The starting design is an antibody Fv modelled against a SnoaL-like domain-containing protein.

Target: MSDAIRQWMEKYITAWTTNKPEDIRALFTEDAVYATRPYDPDAWRGHEQIVERWLTAADEPDEWTFEWSPLGSDGDLHFVQGRTTYLGDRPSYENLWVVRLGPAGRATAFTEWFMERKA

Starting design: VH: QVQLQQSGSEMARPGASVKLPCKASGDPSVFREIHWVKQRHGHGPEWIGNIMTYSDVINYAEKFKNKVTLTVDRSSRTVYMHLSRLTSEDSAVYYCTRLPKYTPDDYWGQGTSLTVSS VL: DILMTQTPLSLPVSLGDQASISCRSSQNLLDYRGNIFLEWYLQRPGQSPKLLIYKASDRASGVPDRFSGSGSGTDFTLKISRVEAEDLGIYYCFQGLYFPLTFGGGTKLEIK

This is the structural model for those sequences.
Amino acid sequence: MSDAIRQWMEKYITAWTTNKPEDIRALFTEDAVYATRPYDPDAWRGHEQIVERWLTAADEPDEWTFEWSPLGSDGDLHFVQGRTTYLGDRPSYENLWVVRLGPAGRATAFTEWFMERKA
Amino acid sequence: QVQLQQSGSEMARPGASVKLPCKASGDPSVFREIHWVKQRHGHGPEWIGNIMTYSDVINYAEKFKNKVTLTVDRSSRTVYMHLSRLTSEDSAVYYCTRLPKYTPDDYWGQGTSLTVSS
Amino acid sequence: DILMTQTPLSLPVSLGDQASISCRSSQNLLDYRGNIFLEWYLQRPGQSPKLLIYKASDRASGVPDRFSGSGSGTDFTLKISRVEAEDLGIYYCFQGLYFPLTFGGGTKLEIK
Repeated sequence: MSDAIRQWMEKYITAWTTNKPEDIRALFTEDAVYATRPYDPDAWRGHEQIVERWLTAADEPDEWTFEWSPLGSDGDLHFVQGRTTYLGDRPSYENLWVVRLGPAGRATAFTEWFMERKA
Repeated sequence: QVQLQQSGSEMARPGASVKLPCKASGDPSVFREIHWVKQRHGHGPEWIGNIMTYSDVINYAEKFKNKVTLTVDRSSRTVYMHLSRLTSEDSAVYYCTRLPKYTPDDYWGQGTSLTVSS
Repeated sequence: DILMTQTPLSLPVSLGDQASISCRSSQNLLDYRGNIFLEWYLQRPGQSPKLLIYKASDRASGVPDRFSGSGSGTDFTLKISRVEAEDLGIYYCFQGLYFPLTFGGGTKLEIK
């Protein structure tokens, strides 16, 4: 099990909890790509877009819980299975996160796959 | 009953500062993220910024960044908008609101009418 | 900044008419989860704005089904199937996806 992906996931959960721009930027390289689907034509590119789009869609930590486990890796490419549960009247999701980590432990690419959880 | 309670009117002199409250009551989810909107007489509404009351994250529209400061008092469930260096251009109705985002409900204060006398 | 362009600026009607208001955004308003962050508000004289439609097509709580929203991409429409006196006022479209959040210029629905 790679410590790099575990540390990155901990930083992601921190950023999700704090929503501070500096915590969000710490996850990504300056030219990183944040895709919300495979082959995303509208991917967020670079810190400015990633922070802006994160903050407009931000959750407060009292709204969600998240469970995750690593599925595997191939070099710098890591696969994480997750389950996001939203409290209240919004959909919850099962997740596959595909993370490519750079040398400094920041993601150069991050792709969310998600499926709305059936009731 | 969910409400965003604002003061009705405020008067100020040019160059002064004012602090406009927005108090949330009812469902705690209304307090989670508060937006502020300016509407000058005869004009459309204009977004000023928001505050995420749990995480203390604040965003401002660029034109208001040096005019407005948002703060929160969680114990009283009140957000404050501080306006500084007032001019006649700051005379407007100011609304606080919880926008719908993902839900079918919005909540708006009744608005505070600020008059900056020339 | 995202420009929200509404047409027409003024829409004179008789009660009982159908009304249609258009809104065009300078960018796509689809978020990463597939939600469209386009809202319609009505502001009656002397009142706060009030939500009619969110997610481009979903009616807010308590909004009559004579109001309907449609559209995708950058082009959106609000329709009122039979205008009633309480529907008069100024309609604004609004995007909630990109900072600064922005309103359209408004469409005044008024009696002929």

Numbering runs sequentially along each chain. Binder residues are marked VH or VL, and unmarked residues belong to the target. All structures and effects come from computation, and none is measured experimentally.

VH CDR-H1 and CDR-H2 face an acidic target loop containing Glu60, Asp62 and Glu63, while CDR-H3 reaches Ala58 and Arg90. VL CDR-L1 meets Thr36, Tyr86, Tyr93 and Phe114, and CDR-L3 lies along the helix bearing Arg53 and Thr56. Each variant is compared with the parent sequence, the best design up to that point.

## Variant 1

VH S55D + VL L97R is predicted to be strongly damaging. In the parent, VH Ser55 hydrogen-bonds to Glu60, and VL Leu97 grazes Arg53 and Thr56. The variant cannot be placed reliably. Each substitution would put a charge near a like charge, so repulsion is a plausible cause.

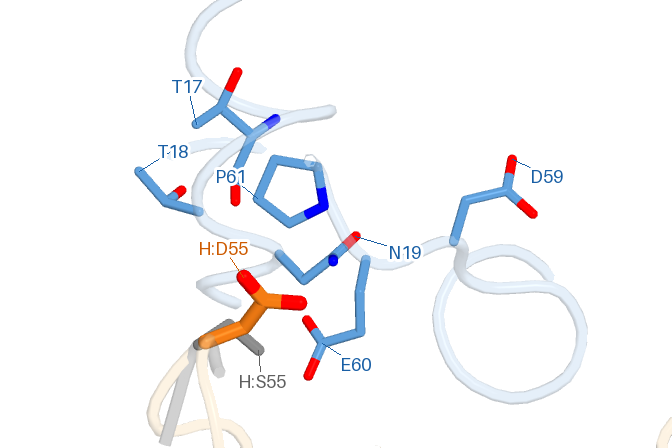
VH S55D is laid onto the parent's pose near Asn19, Asp59 and Glu60, with the old side chain gray, the new one orange and target residues blue. Throughout, dashed lines are the polar contacts of just the one model drawn; the text goes by what most predictions agree on, which may be fewer bonds.

## Variant 2

VH Y102W + VL Y32H leaves predicted binding essentially unchanged. VH Trp102 keeps the tyrosine's contact with Arg90 and adds Ala57. VL His32 stays against Thr36 but trades Phe114 for Trp44. Both sites seem able to accept another ring, and the parent is retained.

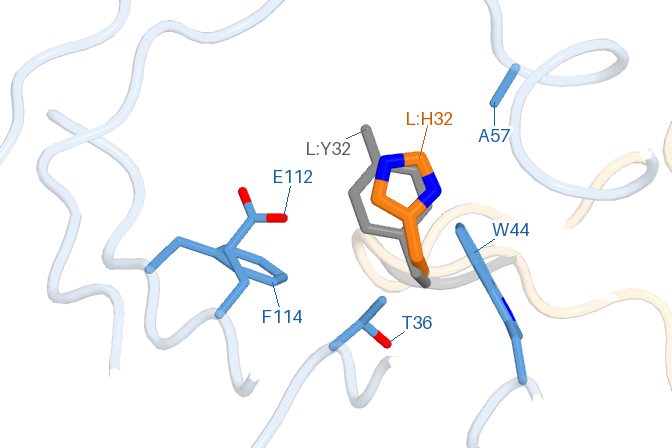
VL Y32H is shown with Thr36, Trp44 and Phe114.

## Variant 3

With VL L97D + Y98W, predicted affinity rises sharply. Where leucine made only slight contact, VL Asp97 forms a salt bridge with Arg53 and backbone hydrogen bonds with Arg53 and Thr56. VL Trp98 keeps the tyrosine's contact with Arg53 and extends to Glu52. Charge pairing and a broader ring may both contribute. This variant becomes the parent.

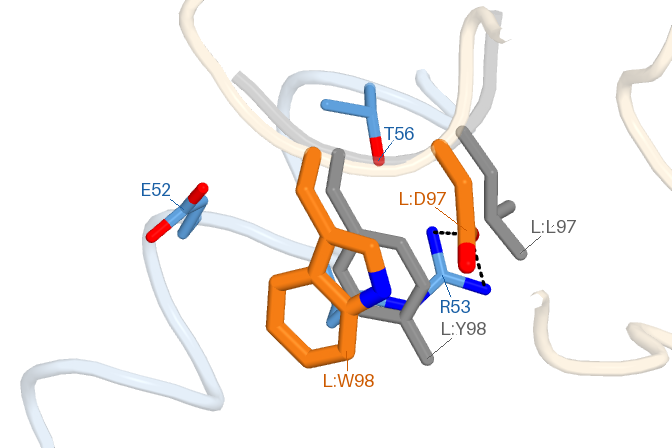
VL L97D + Y98W is shown with Glu52, Arg53 and Thr56.

## Variant 4

VL W98K greatly reduces predicted binding. The tryptophan rests against Glu52 and Arg53, whereas the lysine loses Glu52 and brings a positive charge close to Arg53. Lost ring surface and repulsion probably both matter.

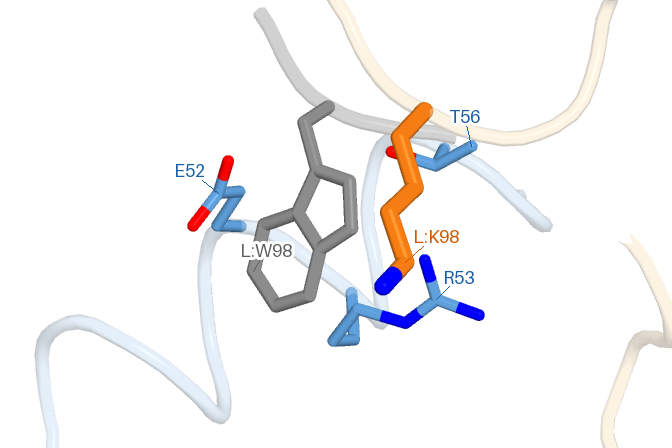
VL W98K is shown with Glu52, Arg53 and Thr56.

## Variant 5

VH M52R is much less likely to bind, by the model. The methionine contacts Asn19, Ala58 and Glu60. The arginine keeps Ala58 and hydrogen-bonds to the backbone of Leu55 and Ala58, but VH Thr53 and VH Tyr54 lose their backbone bonds to Glu60. In this sequence, the new bonds apparently fail to offset the losses.

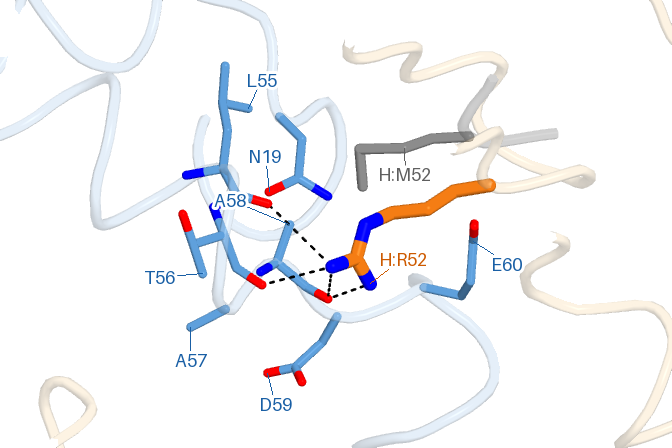
VH M52R is shown with Leu55, Ala58 and Glu60.

## Variant 6

Predicted affinity falls steeply with VL F37Y + F99S. VL Phe37 touches Ala57, but its replacement has no stable target contact. VL Phe99 covers Glu52, Leu55 and Thr56 and bonds to Glu52 through the backbone, while serine retains only Thr56. The pose shifts, possibly because hydrophobic contact with the helix is lost.

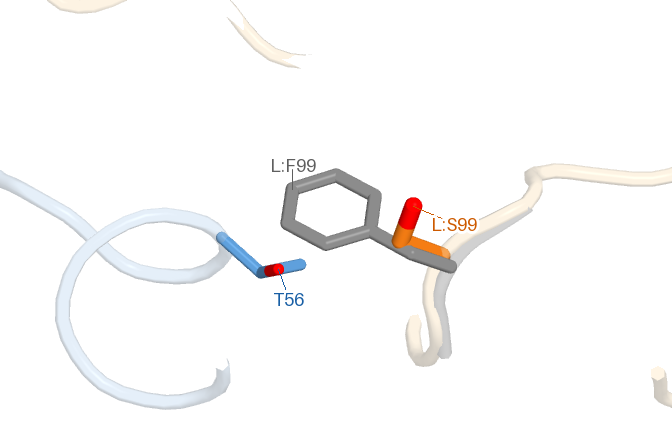
VL F99S is shown beside Thr56, with the parent laid onto the new pose.

## Variant 7

VH R32K + Y102F is predicted to be highly damaging. VH Arg32 forms salt bridges with Asp62 and Glu63, and lysine keeps only the one with Asp62. VH Phe102 still meets Arg90 but loses the tyrosine's hydrogen bond to the Ala57 backbone. Both conservative substitutions thus remove polar contacts, and either could be responsible.

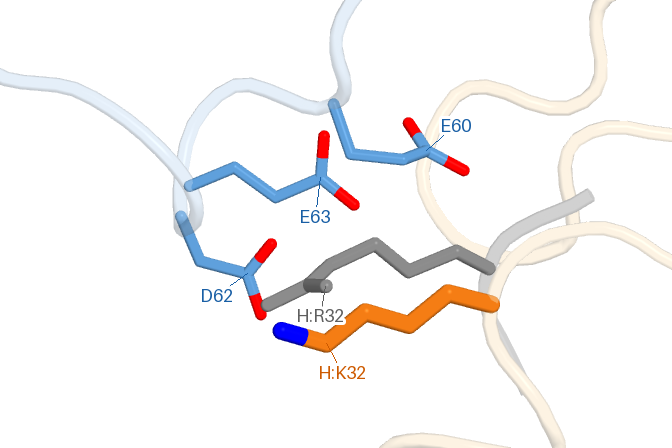
VH R32K is shown with Glu60, Asp62 and Glu63.

## Variant 8

VL G96Q markedly reduces predicted binding. Glycine and glutamine alike only brush Thr56, so local contacts do not explain the result. Distant interactions disappear, including the salt bridge from VH Arg32 to Glu63. CDR-L3 may need glycine's small size or flexibility here.

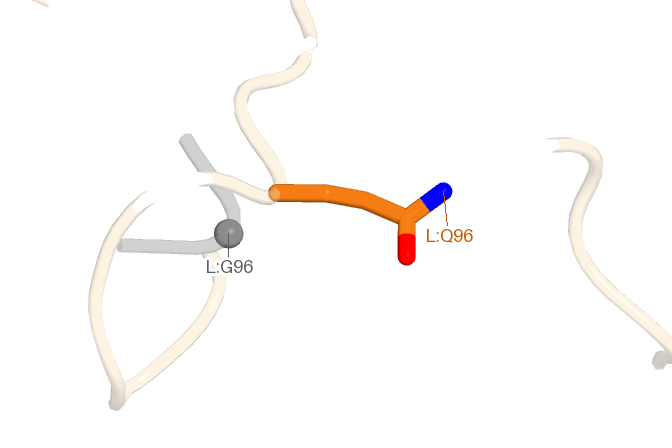
VL G96Q is shown with no target residue near enough to draw.

## Variant 9

VH Y54R + S55N is predicted to be tolerated, with no clear gain. VH Arg54 replaces the tyrosine's hydrogen bonds to Glu60 and Asp62 with salt bridges. VH Asn55 keeps the serine's bond to the Thr18 backbone but loses those to Asn19, Lys20 and Glu60. Gains and losses seem to balance, and the parent is retained.

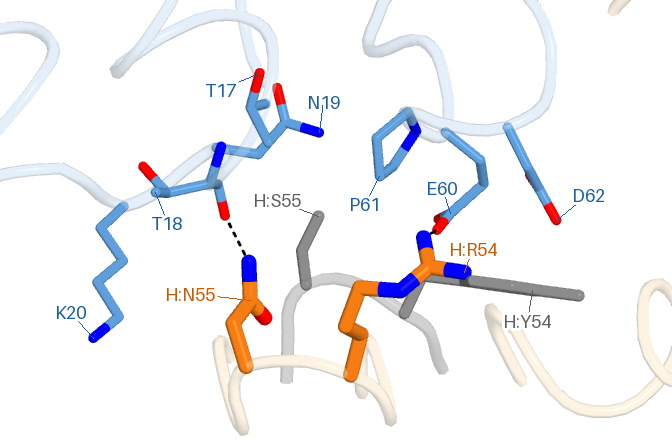
VH Y54R + S55N is shown with Thr18, Lys20, Glu60 and Asp62.

## Variant 10

For VL Y32A + D97L, predicted affinity falls substantially. VL Tyr32 spans Thr36, Trp44 and Ala57, while alanine reaches only Thr36. Restoring VL Leu97 removes the salt bridge to Arg53 and the backbone bonds to the helix. Either loss could account for the decline.

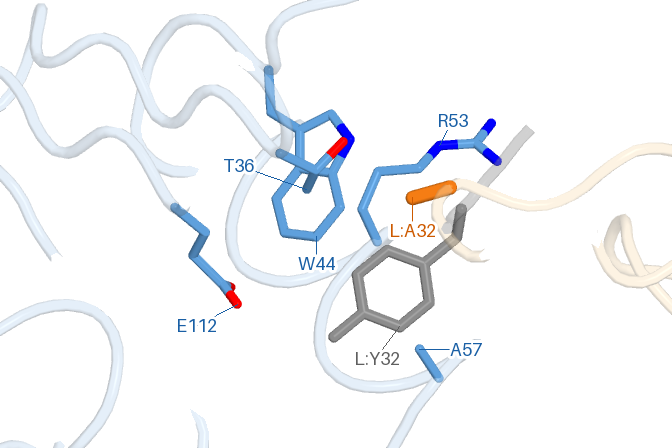
VL Y32A is shown with Thr36, Trp44 and Ala57.

## Variant 11

VH M52R + VL D31E improves predicted binding. VH Arg52 gives up the methionine's contacts to lie against Leu55 and hydrogen-bond to its backbone. VL Glu31 loses the aspartate's salt bridge with Arg37 and has no lasting target contact. VH Tyr54 gains a bond to Asn19, while VH Glu33 comes close to the like-charged Glu60.

VH M52R alone is predicted to be strongly damaging in the same parent, so its effect appears to depend on VL D31E, although the contacts do not show why. Both substitutions are carried forward.

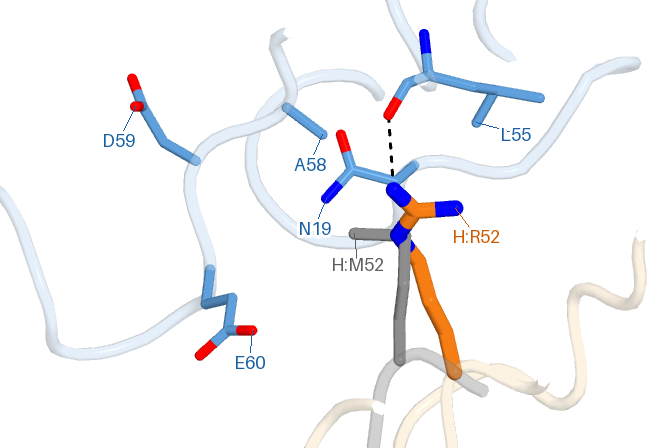
VH M52R is shown with Asn19, Leu55 and Glu60.

## Variant 12

VL F37W + D97S is far less likely to bind, by the model. VL Trp37 loses the phenylalanine's contact with Ala57. VL Ser97 only skims Thr56, without the aspartate's salt bridge or backbone bonds. The pose moves, which could reflect added bulk, the lost link to Arg53, or both.

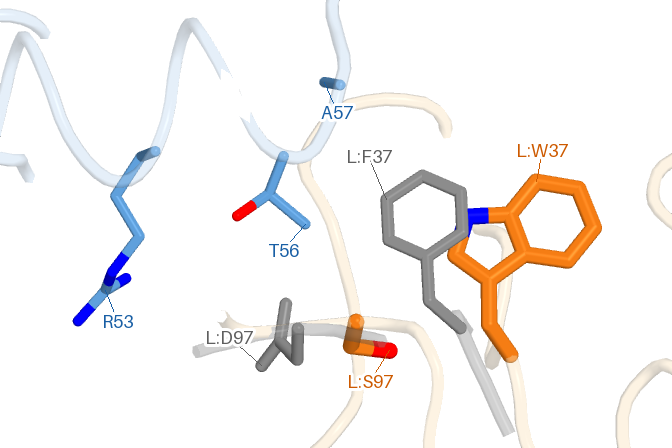
VL F37W + D97S is shown with Arg53, Thr56 and Ala57.

## Variant 13

Predicted binding is greatly reduced by VL Y32W + D97H. VL Trp32 keeps Thr36 and Trp44 and exchanges Ala57 for Phe114. VL Histidine 97 makes only marginal contact with Arg53 and Thr56. Loss of the acidic partner for Arg53 is a likely cause, though the larger ring may contribute.

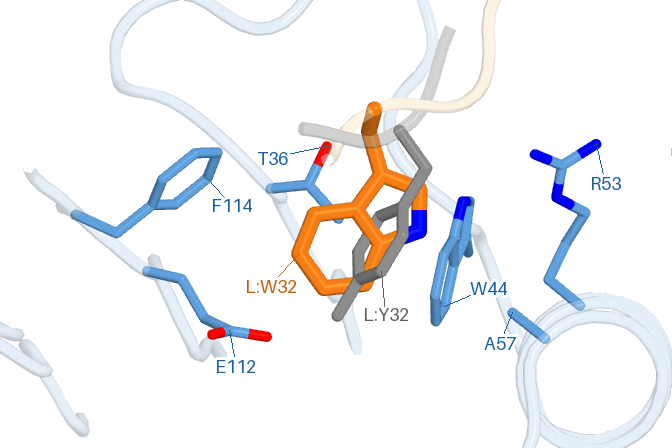
VL Y32W is shown with Thr36, Trp44, Ala57 and Phe114.

## Variant 14

VH Y102R + VL F37L lowers predicted affinity considerably. VH Arg102 preserves the tyrosine's contacts with Ala57 and Arg90 and adds a salt bridge to Asp59, but places its charge beside Arg90. VL Leu37 loses Ala57 and scarcely reaches Thr56. Repulsion and poorer packing may together outweigh the new bridge.

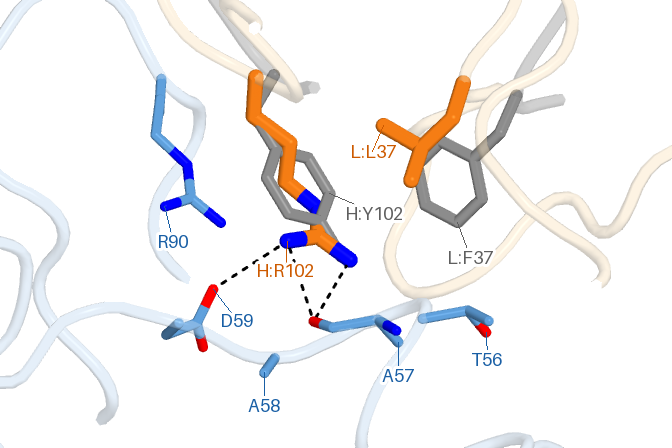
VH Y102R + VL F37L is shown with Ala57, Asp59 and Arg90.

## Variant 15

VH E33L is predicted to be advantageous. The glutamate sits close to Glu60, and leucine replaces that like-charge encounter with a packing contact. Glu60 also gains a salt bridge with VH Arg52 while losing one with VH Arg98. Relief of repulsion is the simplest interpretation. This variant becomes the parent.

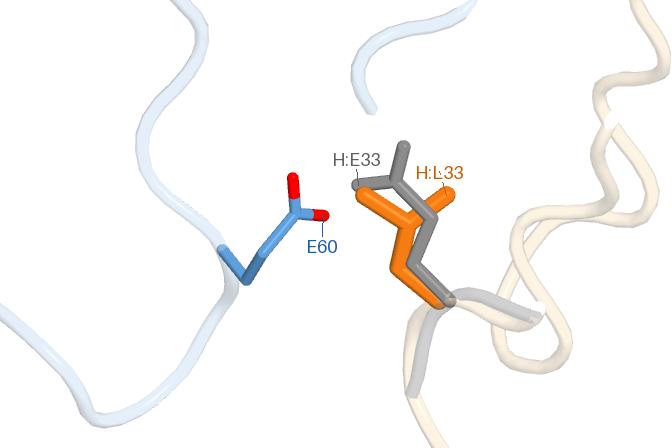
VH E33L is shown beside Glu60.

## Variant 16

With VL W98Y + F99L, predicted affinity drops sharply. VL Tyr98 contacts Arg53, as the tryptophan does. VL Leu99 still touches Glu52 but loses the backbone bond to it, along with the phenylalanine's contacts with Leu55 and Thr56. The contacts point toward VL F99L, although neither substitution is tested alone.

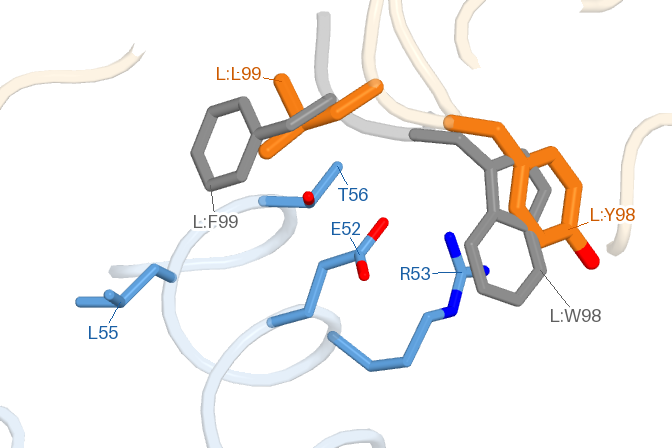
VL W98Y + F99L is shown with Glu52, Arg53, Leu55 and Thr56.

## Variant 17

VL Y32F leaves predicted binding about the same. Both rings lie against Thr36, Trp44 and Ala57, suggesting that the hydroxyl adds little. The parent is retained.

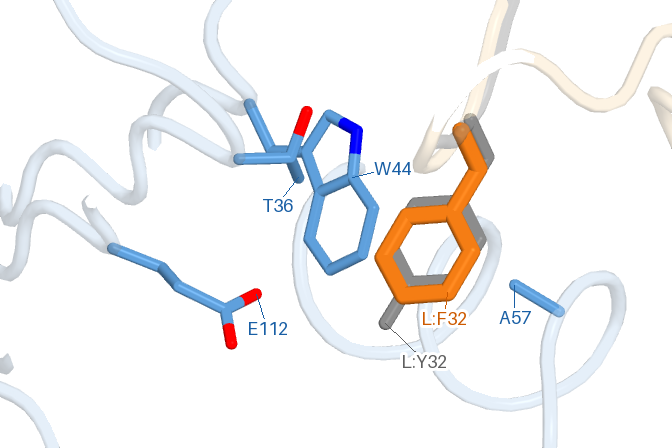
VL Y32F is shown with Thr36, Trp44 and Ala57.

## Final design and target preferences

The best design is variant 15, which carries VH E33L + M52R and VL D31E + L97D + Y98W. Its interface is modelled with confidence, and its predicted binding is far better than that of the starting design.

Final design: VH: QVQLQQSGSEMARPGASVKLPCKASGDPSVFRLIHWVKQRHGHGPEWIGNIRTYSDVINYAEKFKNKVTLTVDRSSRTVYMHLSRLTSEDSAVYYCTRLPKYTPDDYWGQGTSLTVSS VL: DILMTQTPLSLPVSLGDQASISCRSSQNLLEYRGNIFLEWYLQRPGQSPKLLIYKASDRASGVPDRFSGSGSGTDFTLKISRVEAEDLGIYYCFQGDWFPLTFGGGTKLEIK

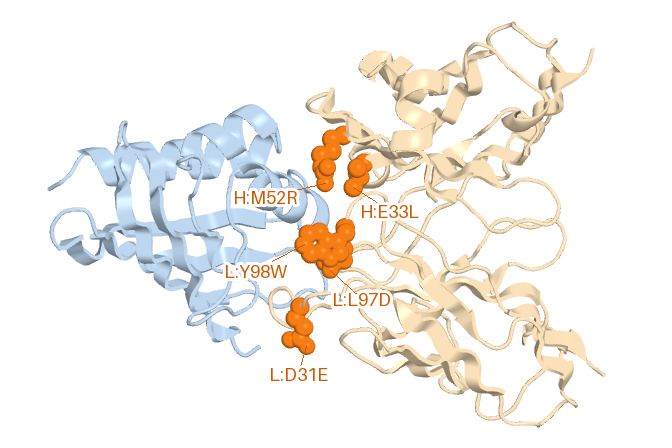
The whole final complex is shown with the target pale blue, the binder pale orange and side chains that differ from the start as orange spheres.

Along the helix from Glu52 to Ala57, the predictions favor an acidic residue among aromatic rings. VL Asp97 pairs with Arg53, VL Trp98 rests against that arginine, VL Phe99 covers Leu55 and Thr56, and VL Phe37 meets Ala57. Every variant that replaces one of these has lower predicted affinity, though most carry a second substitution. Glycine is preferred to glutamine at VL position 96.

At the acidic loop, the predictions favor basic or neutral partners: VH Arg32 for Asp62, VH Leu33 against Glu60, and hydrogen-bonding side chains at VH positions 54 and 55. VH Arg52 is favored only in the presence of VL Glu31. Rings suit VH position 102, beside Arg90, and VL position 32, beside Thr36 and Trp44, where the exact ring seems less important.

The predictions argue against acidic side chains near Glu60, basic ones near Arg53 or Arg90, and replacing the helix-facing rings with smaller side chains.